The target is SsrA-binding protein from Persephonella marina: MGIKVVATNKVAYHNYNIIETYEAGIVLKGSEVKSIREGSVNLRDSFVRIDNGEAFIYNMYIAPYKPASKLQHDPYRKRKLLLHKREILKLMGKVQEKGLTIIPTKVYLKNGKVKIEIALAKGKAKYEKREAIKERDMKRELSKKYKGKIKL

The starting design is a 78-residue minibinder: PLSDEEIERLYRRQAEREAGRHAGFFRILSPEEQRERMLQLYRRLIRFLEEEGVSEERLNDRAFARFVADVMVRYLSQ

Predicted starting complex, target first:
């Protein structure tokens, strides 16, 4: 049995330059495994953090598995990632560097087991332009709302 | 003036109200960078408002800080 990609984080590739990738295991409930096998998973807006020497994936959506209605999982619960200790230590050091973050890029099945590809990544220059546009719009709203209260 | 810790607390509280399980605009940055970018943005918005004529007393008011944080959360959560 080979590798079957179940979901890809296309937004991550759009917004980031990928520096390095790592294969991680993931601690899942049985209902979550079943939903992933059906393709009912979404990595959009997900991210990885390392807390107390352990790696976790946040905001990973795994749809409730309908046949398991009695034991429904929280679709967005925090989930532990399984990485070699050497990899966790390397990632801890790297994420302290400016502009570097850890993002999940793929969910796949490898020899029947669920794996997550995570990436050390750096934001692209066009992301900075979008930040500037948001700031401009915030200033416009603040000025508009507050001028009516102050300058009168 | 509000400390960095107070600003961070206000921002986080507003973000939770906006159903923050959809990660915000800064989510693609490292944790330290997220905090730094949020604080820098807040300070730039306050400086802008000062230049627009908002009094220093009002700029240091917690209700006003909450208003600014609310605007930030709304735009950064979209």

The site follows a helical stretch of the target from Y127 to K147, where M138, L142 and Y146 lie among charged residues, and extends to strands bearing Y16, F47 and I103. The binder meets the helical stretch mainly with its second and fourth helices, while its loop around F25 reaches target Y16, D45 and Y127. All structures and outcomes here are computed predictions, not laboratory measurements. Changes always name binder residues.

The first candidate is R27W/E33K. Loop residue R27 forms a salt bridge with target D45, while E33, in helix 2, has no stable contact. The variant is set against the running best, initially the starting design, and its predicted binding is inferior. W27 rests on target V11 and D45, and K33 hydrogen-bonds to the backbone of target E97. These contacts may not repay the lost salt bridge and a loosening of binder F25.

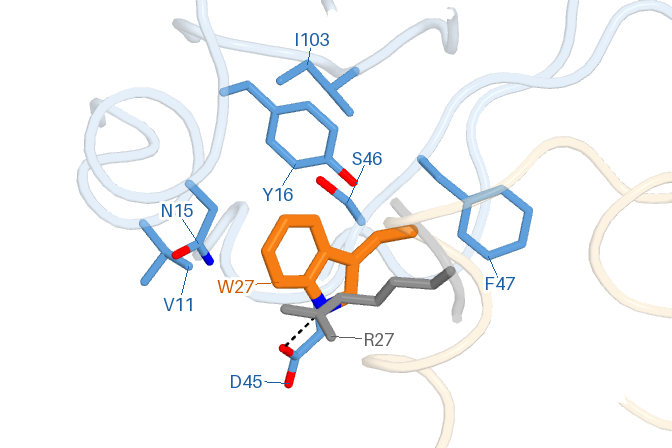
R27W near target V11 and D45, with the old side chain gray, the new one orange and target residues blue. Only one of the repeated predictions is pictured each time, with dashes for its possible hydrogen bonds; only those that persist from model to model count as bonds in the text.

E32R/L76M alters a helix 2 residue with no lasting contact and a helix 4 leucine lying on target M138. In the model, the pair appears to impair binding. R32 only grazes target Q96, and M76 reaches K134 as well as M138. Binder F25 again loses contacts, which may outweigh the added packing.

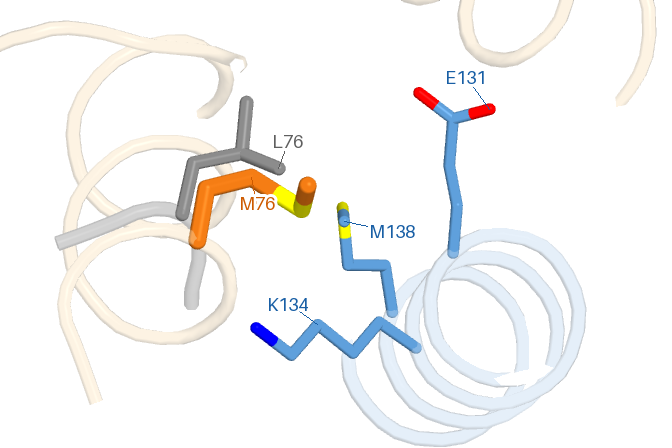
L76M beside target K134 and M138.

L45M/F48V changes helix 2, where L45 sits against target M138, K139 and L142, and F48 against K139 and S143. According to the prediction, the variant binds far worse than the running best. It cannot be placed reliably on the target. Valine is much smaller than phenylalanine and less suited to a helix, so it may leave a gap, though methionine could also contribute.

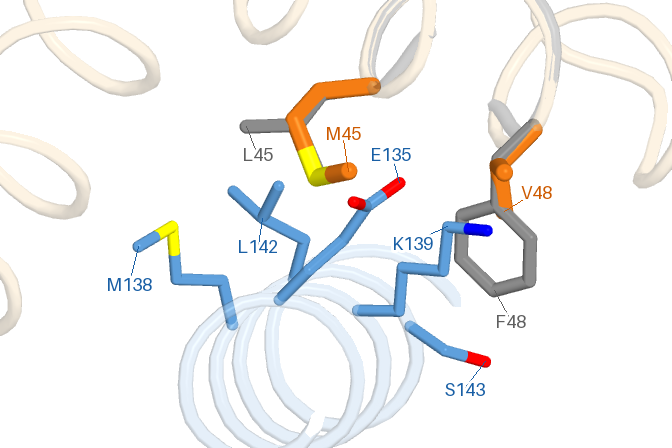
L45M/F48V overlaid on the earlier pose, near target M138, K139, L142 and S143.

In F26W/L41F, the original loop phenylalanine touches target E131, and the helix 2 leucine touches E135 and M138. Compared with the running best, predicted binding is greatly inferior. No dependable pose emerges. Both replacements add rigid bulk, which may crowd the target helix.

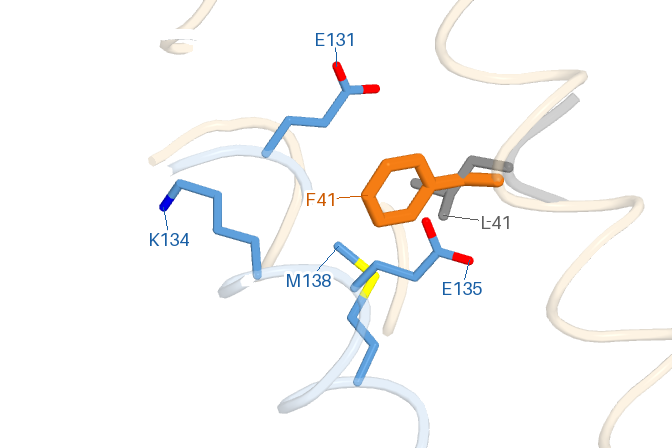
L41F overlaid on the earlier pose, near target E135 and M138.

I28D/L49M replaces a loop isoleucine lying against target Y16 and Y127 and a helix 2 leucine against L142. The changes appear to have little effect on modelled binding. D28 merely brushes target Y16, whereas M49 spans L142 and Y146, so a loss in the loop may be offset by methionine's longer reach.

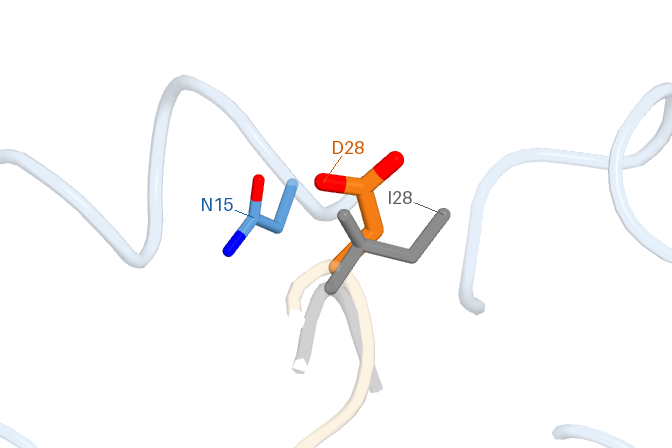
I28D near target N15, with the old binder overlaid on the new pose.

F25E/V54L changes two loop residues. F25 contacts target Y127, R130, E131 and K134, and its backbone hydrogen-bonds to Y127, while V54 rests on Y146. The variant is predicted to bind far worse than the running best, and its placement is uncertain. A new negative charge near target E131 or extra bulk against Y146 could be responsible.

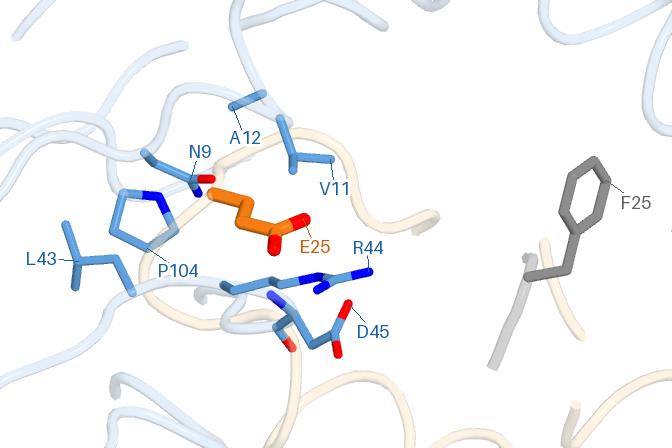
F25E overlaid on the earlier pose, near target V11, R44 and D45.

E52M/R58Y removes two charges. In helix 2, E52 hydrogen-bonds to target S143 and pairs with K147; in helix 3, R58 packs against and hydrogen-bonds to target Y146. Predicted binding is about level with the running best. M52 lies on target S143 and Y58 on Y146, suggesting that packing can substitute for polar bonds at this edge.

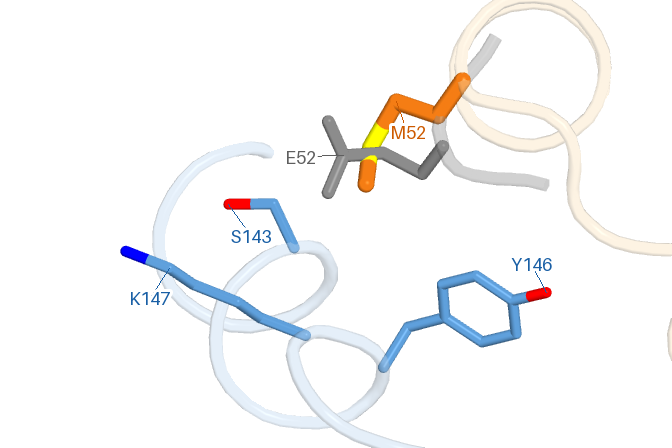
E52M beside target S143, Y146 and K147.

F25L/R37F shrinks the loop residue lying on target Y127 through K134 and replaces a helix 2 arginine paired with E131. The combination appears to weaken computed binding. The pose shifts, L25 keeps its hold on target Y127 and E131, and F37 scarcely reaches E131. A ring is probably a poor substitute for a positive charge opposite this glutamate, although the effect is not isolated.

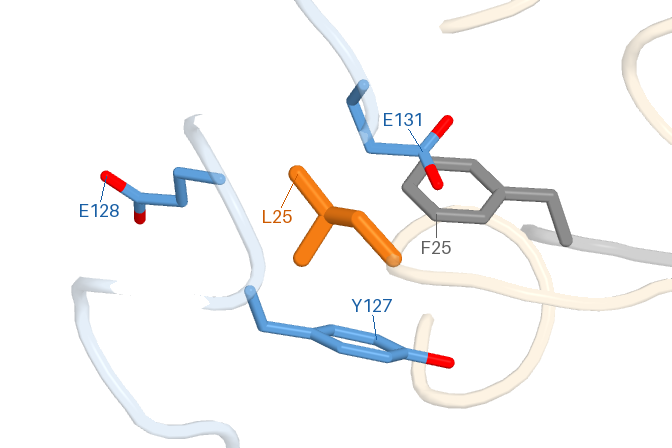
F25L near target Y127 and E131, with the old binder overlaid on the new pose.

R58E/R74Y replaces the arginine bonded to target Y146 and a helix 4 arginine that pairs with target E141 but lies near the like charge of K145. According to the prediction, the variant binds much worse than the running best. The model finds no trustworthy arrangement. Losing the salt bridge may matter, and glutamate may cover target Y146 less well than arginine or tyrosine.

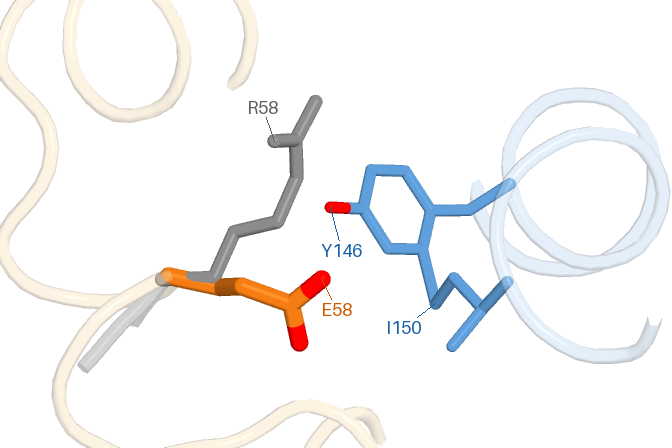
R58E overlaid on the earlier pose, near target Y146 and I150.

S30H/L41M alters a loop serine without a stable contact and the leucine on target E135 and M138. Against the running best, predicted binding is essentially indistinguishable. H30 meets target F47 and I103, and M41 extends its packing to E131. Binder E32 also pairs with target R49, and binder M72 meets M138. The contacts do not explain why these additions bring no gain.

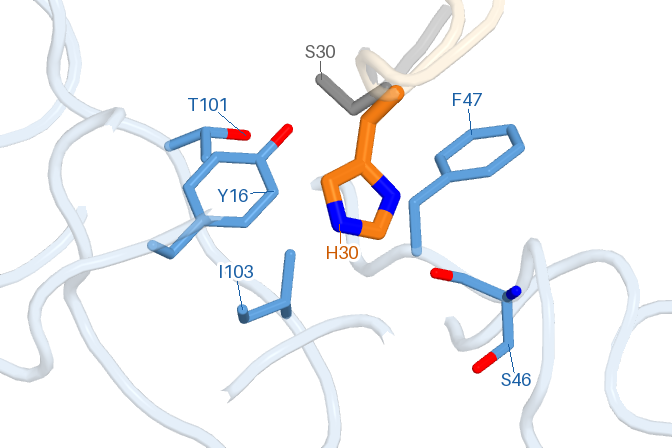
S30H near target F47 and I103, with the old binder overlaid on the new pose.

L29F/L41M combines the same helix 2 change with one at a loop leucine that only skims target Y16, T101 and Y127. The pair appears to improve predicted binding, and it becomes the running best. F29 packs against target Y127, while M41 again spans E131, E135 and M138. Since L41M brought no gain alongside S30H, the new contact between aromatic rings is the likelier cause, though L29F is not tested alone.

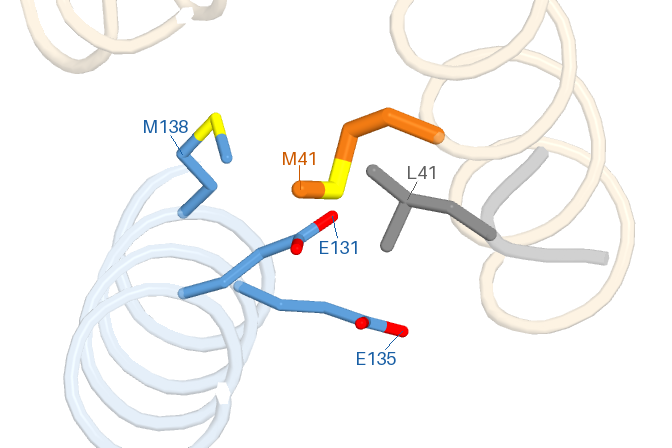
L41M beside target E131, E135 and M138.

L49V/V54F shortens the helix 2 residue on target L142 and enlarges the loop residue on Y146. The prediction has this variant binding far worse than the running best, with no reliable pose. Valine may fall short where leucine and methionine reach. Both enlargements of V54 accompany large losses, hinting at limited room there.

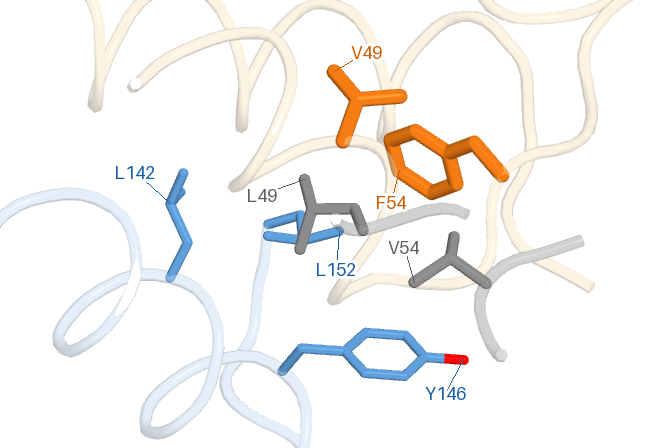
L49V/V54F overlaid on the earlier pose, near target L142 and Y146.

F25N/F29V removes two loop rings that both lie against target Y127. Set against the running best, its computed binding is markedly inferior. No convincing pose is found, perhaps because neither smaller side chain can cover the target tyrosine.

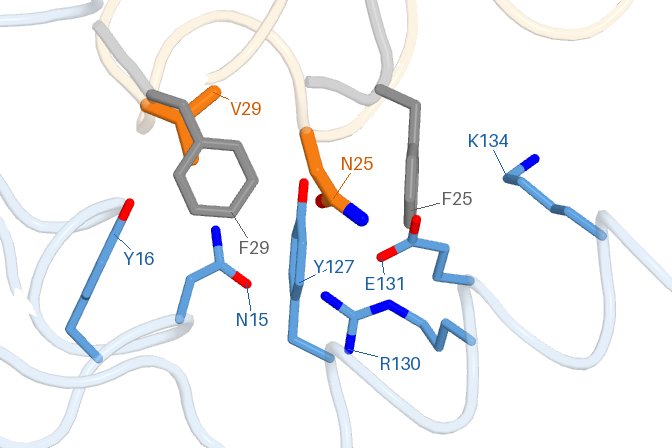
F25N/F29V overlaid on the earlier pose, near target Y16, Y127 and E131.

F25N/R74N makes the same change opposite target Y127, keeps F29, and replaces the arginine paired with target E141. It appears to impair binding in the model. Neither asparagine holds a contact, the pose moves, and binder F26, M41 and R44 lose touch with target E131. Both replacements of R74 accompany losses, consistent with a useful salt bridge.

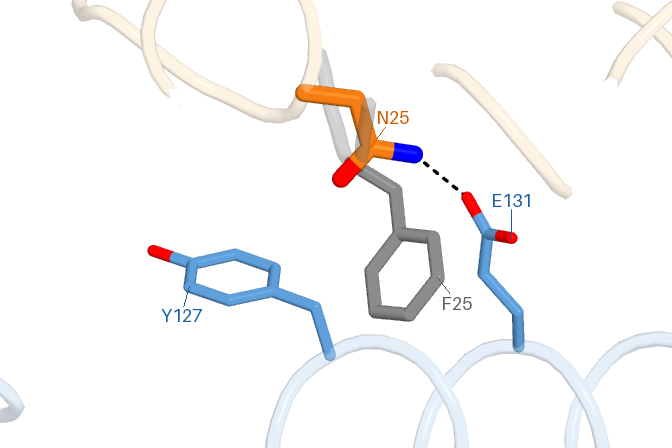
F25N near target Y127 and E131, with the old binder overlaid on the new pose.

I28R/Y75H changes the loop isoleucine on target Y16 and Y127 and a helix 4 tyrosine that lies across D137, M138 and E141, hydrogen-bonding to K134 and E141. According to the prediction, the variant binds worse than the running best. R28 keeps only target Y127, while H75 retains the hydrogen bonds but no longer packs against E141. Reduced coverage at either position could explain the decline.

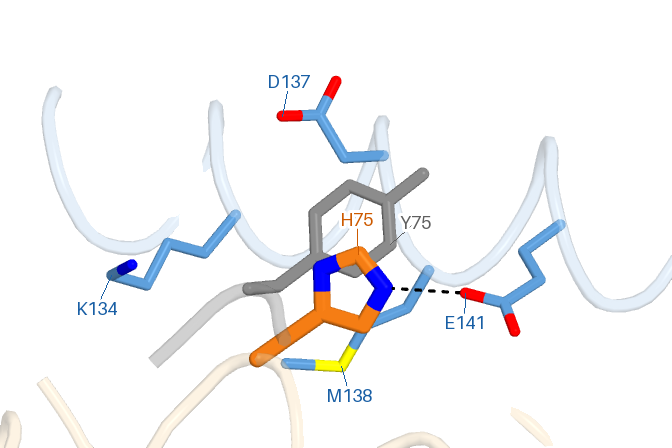
Y75H beside target K134, D137, M138 and E141.

F25Q/E33D replaces the ring lying on target Y127 through K134 and shortens a helix 2 glutamate with no stable contact. Its predicted binding is far superior to that of the running best, which it replaces. Q25 makes no lasting contact, but D33 hydrogen-bonds to target Y16 and packs against Y16 and T101. The backbones of binder I28 and S30 now bond to target N15 and Y16, respectively. The loop seems to resettle against the target's strands, perhaps helped by the short aspartate and by release of F25, although their contributions cannot be separated.

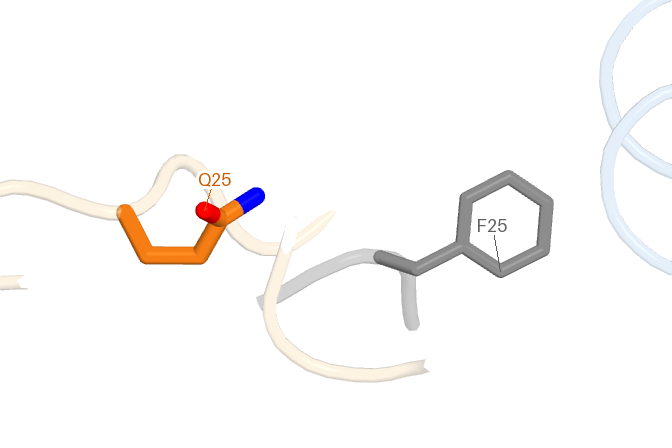
F25Q with the old binder overlaid on the new pose, where no target residue is close enough to be drawn.

The best design overall carries F25Q/L29F/E33D/L41M, has a confidently modelled interface, and is predicted to bind far better than the start: PLSDEEIERLYRRQAEREAGRHAGQFRIFSPEDQRERMLQMYRRLIRFLEEEGVSEERLNDRAFARFVADVMVRYLSQ

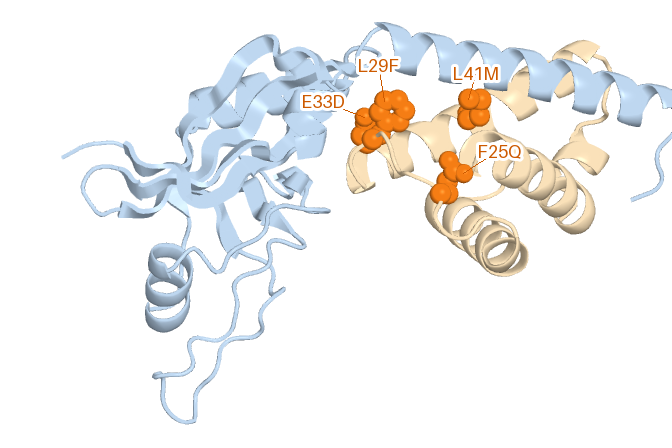
The final complex, with the target pale blue, the binder pale orange and side chains that differ from the start as orange spheres.

The predictions favor a hydrophobic core against target M138 and L142, supplied by binder M41, L45, L49, F67, V71, M72 and L76 and flanked by the rings of F48 and Y75. Around it they favor complementary charges, with binder R27, R37, R44 and R74 facing target D45, E131, E135 and E141, respectively. In and just beyond the loop, they favor an aromatic residue at binder position 29 against target Y127, a short acidic one at 33 beside Y16, and backbone hydrogen bonds from 28 and 30. Binder F25 is dispensable in that arrangement, despite its many initial contacts, and positions 52 and 58 tolerate uncharged side chains that preserve packing.

Because every change is tested in a pair, the cautions are tentative. The predictions disfavor valine at binder positions 29, 48 and 49, a rigid ring at 41, greater bulk at 54, a smaller ring at 75, and removal of the arginines at 27, 37 and 74.